The site on this target, an NAD-dependent epimerase/dehydratase domain-containing protein from Aspergillus lentulus, poses a twofold chemical problem. An exposed strand edge offers backbone hydrogen bonds, while the helices beside it present nonpolar patches bordered by charges. A binder must pair with the first and cover the second.

Target sequence, possibly a single domain: MEWPSFPVDEEAATNPMDTYAISKLCVEETARGFARRFSQAGVDIYVLRLAAVIAPDEYEQYLLHWKEDPAELKVVGWSYTDACDFGQMCHLAVLRDGLGYRVFNATNDEITVETETTEGFLKRNAPEVMFTREMEGREAPLTNRKMKEMLRFQQDHSGQNYFAYTSSVGDT

Starting 67-residue minibinder: MTEEEKIELAKEIAEEFREVLEEIAEILYGDDEDKKEKMKNMVYPFGDKVDVGDDPYLILIKAQKNN

A model of the two together, with the target as the first chain:
């Protein structure tokens, strides 16, 4: 699967070829139809797109595995969803009324592989994919900017705590 | 509508949505019961606690509150 561009936001074009990708497109279009049909009924329909889901006790085993085979993460855009933070995302979504139909990348802030920068990693591992903007630091390729702006999401559980390096410069 | 009536409507929408997804899943997956079940279970009405699952995709159907 080739990504259309990086970072990938919720408006990125899709061109599904396999059955699983088609099923997700079908789900989103069905949700959009129901949201339009019931737009005056006081109901919101929010689509949450998860990346690689990681439970608290799974970080070490998954990061060791992905260190050996980072290509495995291409299908999830080298992005992850902490299971506890996903619970927070759902809670924030439950509390936010009046958005109608919305799609959100339900991802944590960082790329899930060991690298100094996300752009450096992506240039090496997906060199044909173009960037639509400069990416900052180790920003996740499936960007969560919409979740932060519209739902005020702030992650509590960073995968960076499990890499060989941690941010020792403080919380900047 | 009252908050309770909106919650019941969201559950009714979720049921109809799951029925549509079940029809689509039958076309896409045939006899693969695990994949059909996963597709149907992507939809959650508000009013119940939402548990974090392994699915890479989740649809929340929620009643708007008056706040």
């Amino acid at each position: 699967m080739e990504w259309p561009s990086f970072p990938v936001d919720e408006e990125a074009a899709t061109n599904p070829m396999d059955t699983y990708a088609i099923s997700k497109l079908c789900v989103e279009e069905t949700a959009r139809g129901f949201a339009r049909r019931f737009s005056q009924a006081g109901v919101d329909i929010y689509v949450l797109r998860l990346a690689a889901v990681i439970a608290p006790d799974e970080y070490e085993q998954y990061l060791l595995h992905w260190k050996e085979d980072p290509a495995e993460l291409k299908v999830v855009g080298w992005s992850y969803t902490d299971a506890c933070d996903f619970g927070q995302m759902c809670h924030l979504a439950v509390l936010r009324d009046g958005l109608g139909y919305r799609v959100f990348n339900a991802t944590n802030d960082e790329i899930t592989v060991e690298t100094e920068t996300t752009e450096g990693f992506l240039k090496r591992n997906a060199p044909e994919v173009m960037f639509t903007r400069e990416m900052e630091g180790r920003e996740a390729p499936l960007t969560n900017r919409k979740m932060k702006e519209m739902l005020r999401f702030q992650q509590d559980h960073s995968g960076q705590n499990y890499f060989a390096y941690t941010s020792s410069v403080g919380d900047t | 509508m009252t908050e309770e009536e909106k919650i019941e409507l969201a559950k009714e929408i979720a049921e109809e949505f799951r029925e549509v997804l079940e029809e689509i899943a039958e076309i896409l997956y045939g006899d693969d019961e695990d994949k059909k079940e996963k597709m149907k279970n992507m939809v959650y009405p508000f009013g119940d606690k939402v548990d974090v699952g392994d699915d890479p995709y989740l649809i929340l159907i929620k009643a708007q509150k008056n706040n």

The binder lays its second strand along target residues Asp44 to Leu48 and its helices across the face running from Thr19 to Phe38. All structures and binding effects here are computed rather than measured, and may be mistaken. Each variant is compared with the parent sequence, the best design up to that point.

## Position 21

L21E ranks level with the parent sequence, which is kept. Glutamate in the binder's first helix preserves leucine's contact with target Val27 and adds a hydrogen bond to Thr30, perhaps offsetting the cost of shielding a charge.

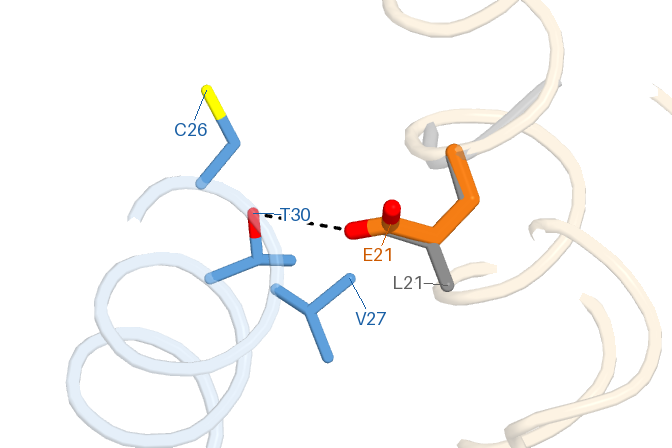
L21E beside target Val27 and Thr30, with the old side chain gray, the new one orange and target residues blue. The close-ups each come from a single predicted structure, whose polar contacts are dashed; only those that persist from model to model count as bonds in the text.

## Position 56

P56Y is predicted to leave binding essentially unchanged and is not adopted. Like proline, this loop tyrosine touches target Tyr20 and forms a backbone hydrogen bond with Leu50. It also reaches Ala51 and Val76, to no evident advantage.

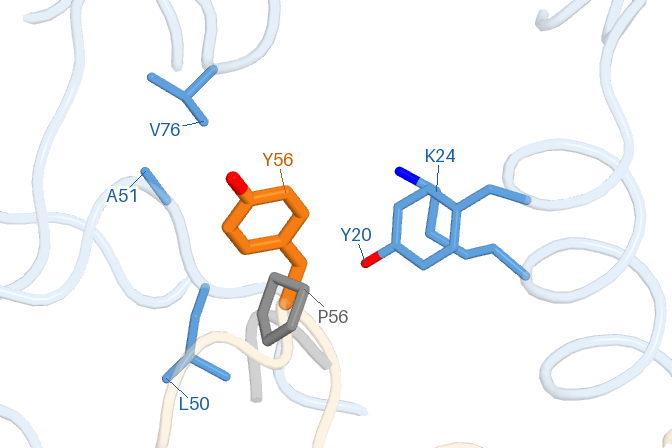
P56Y with target Tyr20, Leu50, Ala51 and Val76.

## Position 57

Y57L is expected to enhance affinity and enters the parent sequence. On the binder's strand, leucine still meets target Lys24, Val27, Glu28 and Arg49, but gives up tyrosine's Val47 contact and hydrogen bond to Glu28. A compact hydrocarbon may fit better between Val27 and the aliphatic stems of the charged residues.

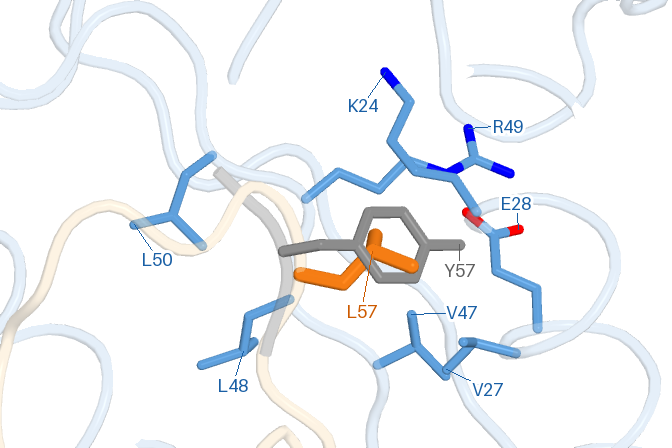
Y57L among target Lys24, Val27, Glu28 and Arg49.

## Positions 20 and 64

V20I+Q64K ranks lower and is set aside. In the first helix, isoleucine retains target Phe34 but loses Thr30. Lysine, just past the strand, keeps the backbone bond to target Gly42 but loses glutamine's hydrogen bond to Asp44 and contact with Asp97. No salt bridge replaces them. Either substitution could be responsible.

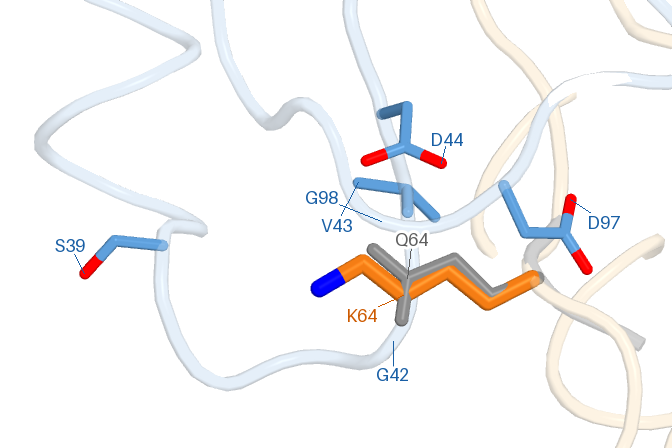
Q64K near target Gly42, Asp44 and Asp97.

## Position 59

I59V has a neutral predicted effect, so isoleucine stays. The shorter strand residue only grazes target Val27, Ala31 and Val47, which isoleucine contacts fully. New nonpolar contacts from binder Phe46, Leu57 and Leu60 may compensate.

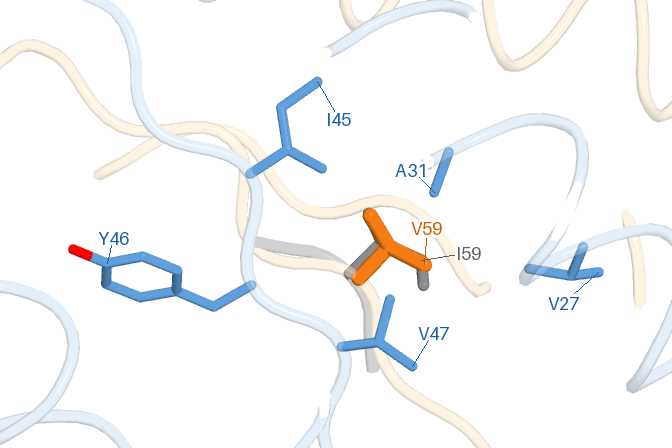
I59V facing target Val27, Ala31 and Val47.

## Positions 16 and 57

E16Y+L57N is computed to be strongly unfavorable and is dropped. Tyrosine in the first helix stays against target Phe34 but replaces the salt bridge to Arg37 with a hydrogen bond. Asparagine retains only target Arg49, releasing Lys24, Val27 and Glu28. A short polar amide plausibly makes a poor substitute for leucine here, although the two effects are not separated.

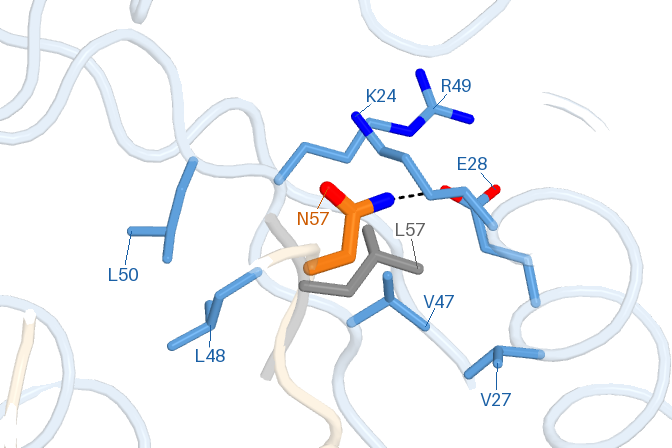
L57N with target Lys24, Val27, Glu28 and Arg49.

## Positions 1, 56 and 65

M1Q+P56D+K65V is predicted to boost binding, and all three substitutions are carried forward. Aspartate keeps the backbone bond to target Leu50 while adding a hydrogen bond to Tyr20 and a salt bridge to Lys24. The binder's first residue remains marginal, and Val65 preserves a backbone bond to target Asp97. Binder Asn66 newly engages target Val94, Leu95 and Asp97. Charge pairing is an attractive explanation, but the tail may also contribute.

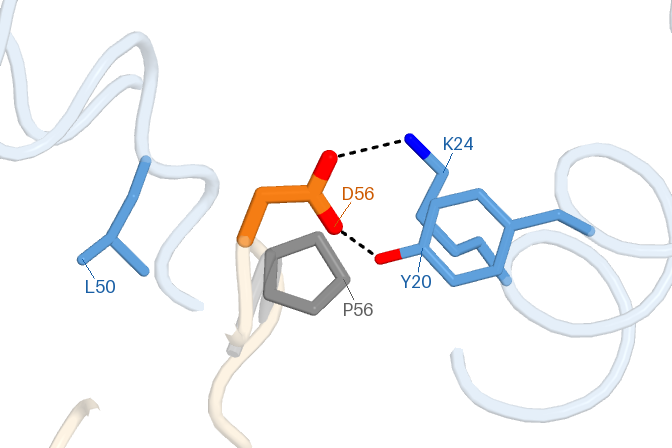
P56D beside target Tyr20, Lys24 and Leu50.

## Positions 10, 62 and 67

A10K+K62L+N67K ranks far lower and is discarded. Neither new lysine holds a steady target contact. At the strand's end, Lys62 forms salt bridges with target Asp44 and Asp97, which leucine cannot do. The binder shifts, and Leu62 pairs its backbone with target Tyr46 instead of Asp44, lying against Leu48 and Cys90. The lost charge may have helped fix the strand's register.

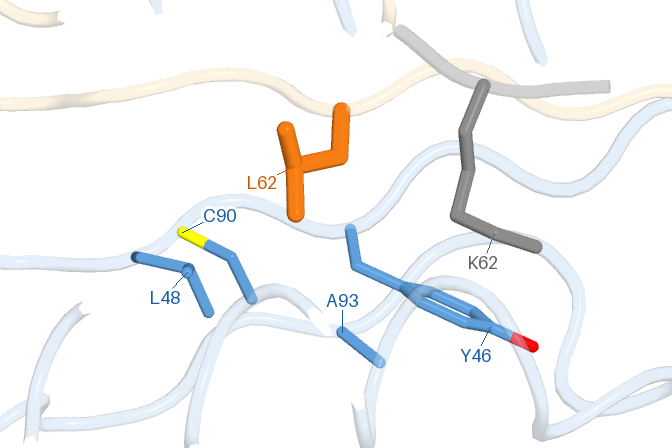
K62L near target Tyr46, Leu48 and Cys90, with the old binder laid onto the new pose.

## Positions 38 and 60

For K38Q+L60T the predicted effect is negative, and the parent sequence stands. Glutamine in the second helix largely withdraws from target Tyr20. Threonine keeps the strand pairing and adds a hydrogen bond to the target's Tyr46 backbone, but abandons leucine's contacts with Ala93 and Val94. Both substitutions sacrifice packing, which may explain the decline.

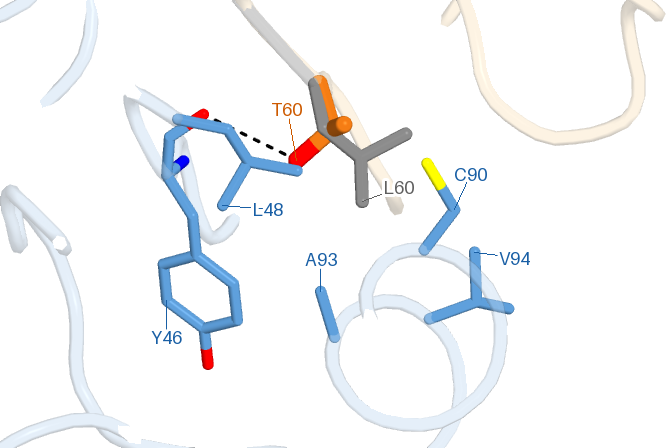
L60T with target Tyr46, Ala93 and Val94.

## Position 17

F17M ranks about the same and is not retained. Methionine in the first helix holds target Ala31 and Phe34 but lets go of Val27 and Thr30. A flexible nonpolar chain appears to serve about as well as the ring.

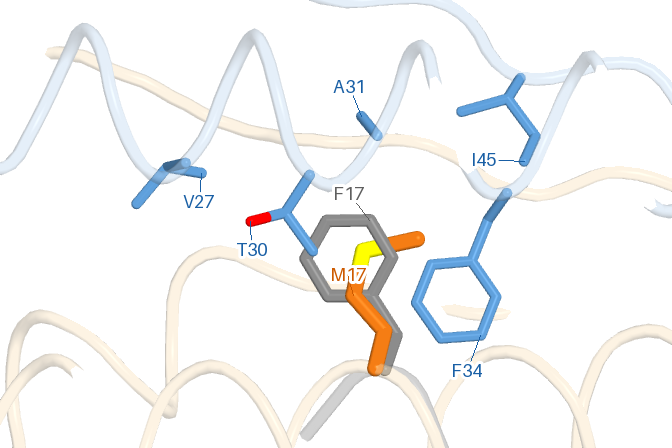
F17M against target Val27, Thr30, Ala31 and Phe34.

## Positions 52 and 58

V52P+L58I is computed to be favorable and becomes the parent sequence. Proline keeps valine's contacts with target Leu50, Val53 and Phe86. Isoleucine maintains the backbone bond to Leu48 and the Phe86 contact, while its side chain moves from Leu48 to Leu50. Binder Leu60 trades target Ala93 and Val94 for Leu48 and Cys90. These exchanges do not clearly explain the gain. Proline may stiffen the loop, and β-branched isoleucine may stabilize the strand.

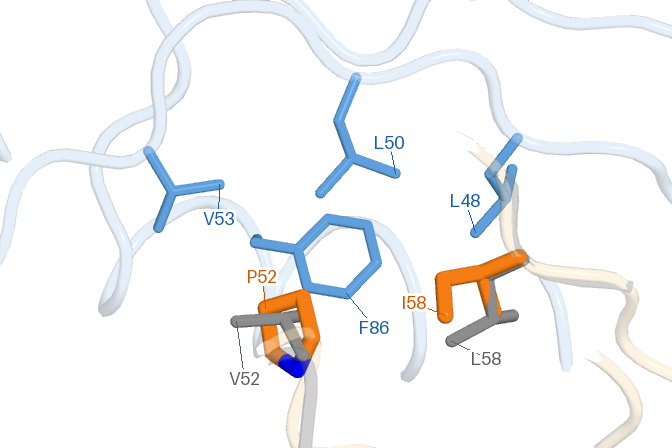
V52P+L58I with target Leu48, Leu50, Val53 and Phe86.

## Positions 10, 21 and 62

A10W+L21F+K62N is expected to reduce affinity sharply and is rejected. In the first helix, tryptophan finds no steady target partner, and phenylalanine simply reproduces leucine's contacts. Asparagine preserves the backbone pairing with target Asp44 but forfeits the salt bridges to Asp44 and Asp97. This again suggests that Lys62 matters, though both variants that remove it also enlarge binder Ala10.

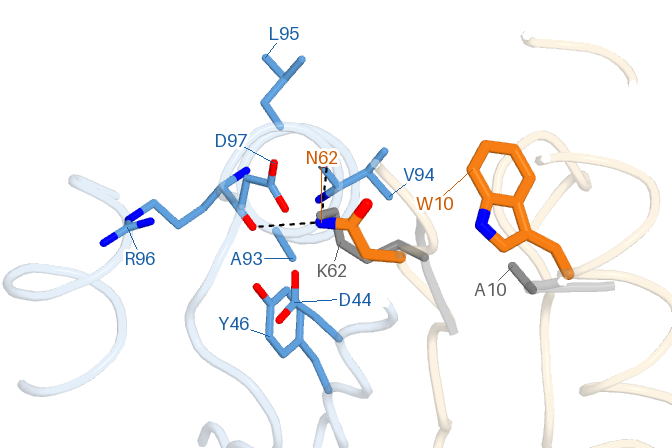
K62N+A10W, shown with target Asp44, Val94, Arg96 and Asp97.

## Position 61

I61K is predicted to diminish binding greatly, so isoleucine remains. It normally rests against target Ile45. Lysine instead pairs with the Asp44 backbone and forms a salt bridge to Asp97, taking over much of binder Lys62's role as the pose shifts. Neighboring strand residues point in opposite directions, so a charge on the nonpolar face probably forces the strand out of register.

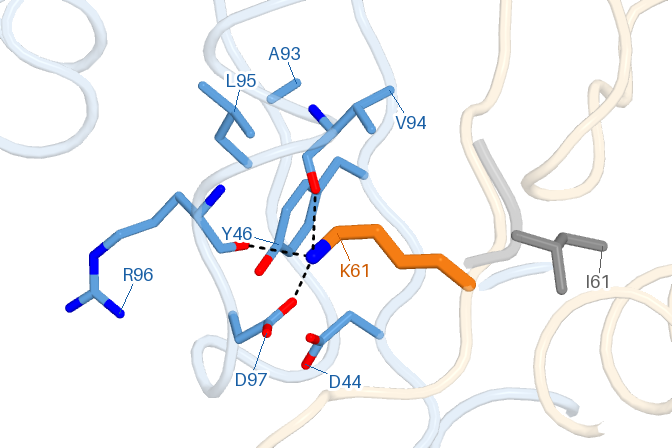
I61K near target Asp44, Tyr46 and Asp97, with the old binder laid onto the new pose.

## Positions 56 and 57

D56P+L57Y ranks much lower and is abandoned. Restoring both starting residues removes the hydrogen bond to target Tyr20 and the salt bridge to Lys24. Tyrosine recovers its Glu28 hydrogen bond and Val47 contact, evidently too little in return. The result agrees with the earlier preference for leucine, without isolating aspartate's share.

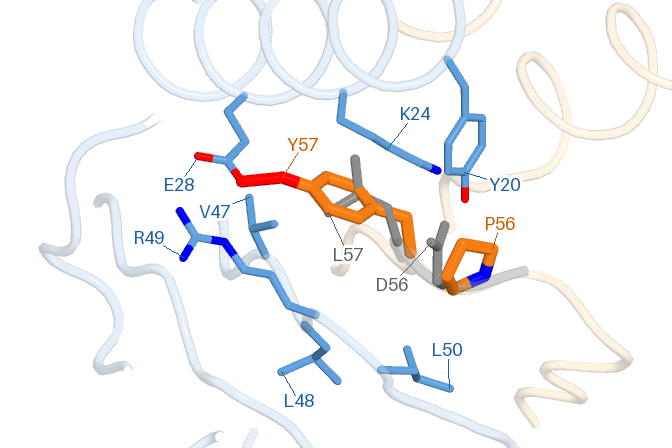
D56P+L57Y among target Tyr20, Lys24, Glu28 and Val47.

## Positions 16, 38 and 55

E16Y+K38I+D55F is computed to be unfavorable and is not kept. Tyrosine gains target Phe38 but again exchanges the Arg37 salt bridge for a hydrogen bond. Isoleucine loses lysine's contact with target Tyr20, and the loop phenylalanine, like aspartate, only skims Leu50 and Val53. The added hydrophobic surface seems to find little to cover.

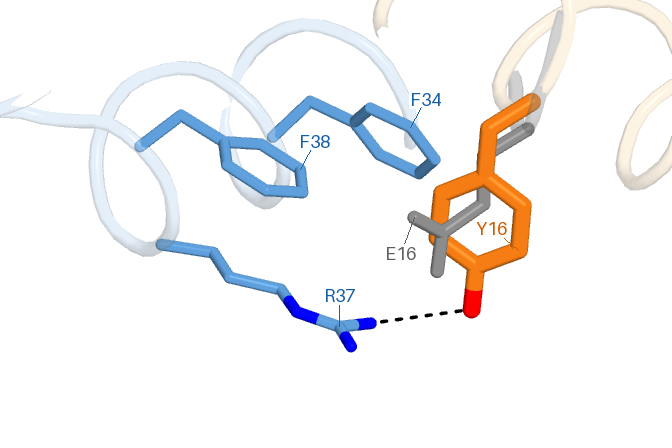
E16Y beside target Phe34, Arg37 and Phe38.

## Position 29

Y29F ranks higher and is adopted. Removing the hydroxyl from this loop residue costs a hydrogen bond to target Ser23, but the ring keeps its Thr19 and Ser23 contacts and gains Tyr20. Binder Met42 also regains target Val27. Closer nonpolar packing may outweigh a hydrogen bond that must compete with water.

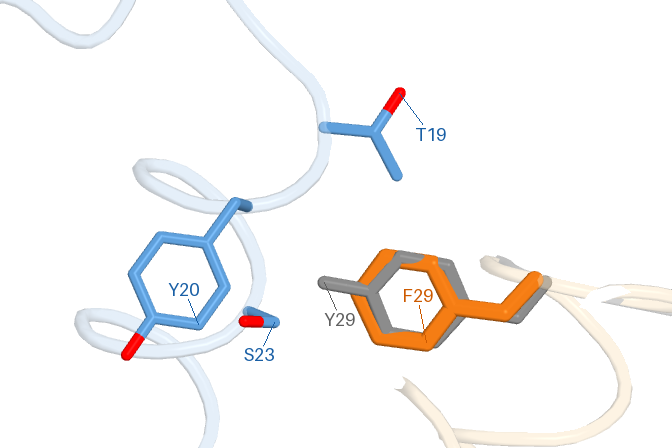
Y29F against target Thr19, Tyr20 and Ser23.

## The resulting design

The best design, M1Q+Y29F+V52P+P56D+Y57L+L58I+K65V, ranks far above the start and has a confidently predicted interface.

Its sequence: QTEEEKIELAKEIAEEFREVLEEIAEILFGDDEDKKEKMKNMVYPFGDKVDPGDDDLIILIKAQVNN

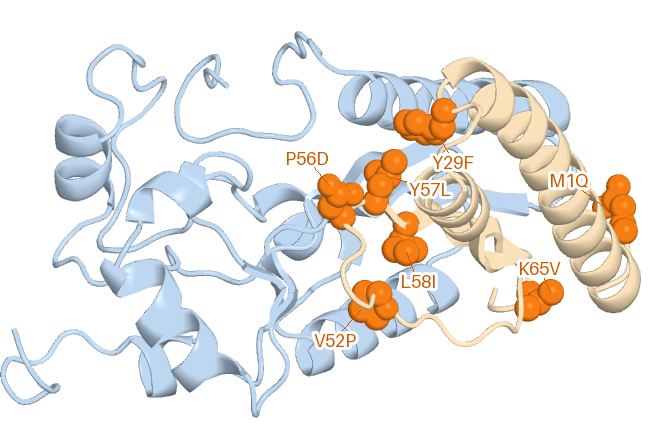
The final complex, with the target pale blue, the binder pale orange and side chains that differ from the start as orange spheres.

The predictions favor a binder strand held in register along target Asp44 to Leu48, with aliphatic side chains from binder positions 57 to 61. The clearest cases are Leu57 beside target Val27 and Ile61 against Ile45. On the helical face, they favor Phe29 near target Tyr20, and tolerate methionine at binder position 17 and glutamate at 21.

Around this core, the favored designs pair binder Asp56 with target Lys24, Lys62 with Asp44 and Asp97, and Glu16 with Arg37. They also keep binder Lys38 against target Tyr20, Gln64 at Asp44, and Pro52 and Ile58 at Phe86. These preferences come from combined substitutions and are less certain.

The predictions argue against a lysine at binder position 61 and, more tentatively, against small polar residues at 57 or 60, loss of the charge at 62, and bulk at 10. An extra hydrogen bond is no guarantee of better predicted binding, particularly when it comes at the expense of nonpolar fit.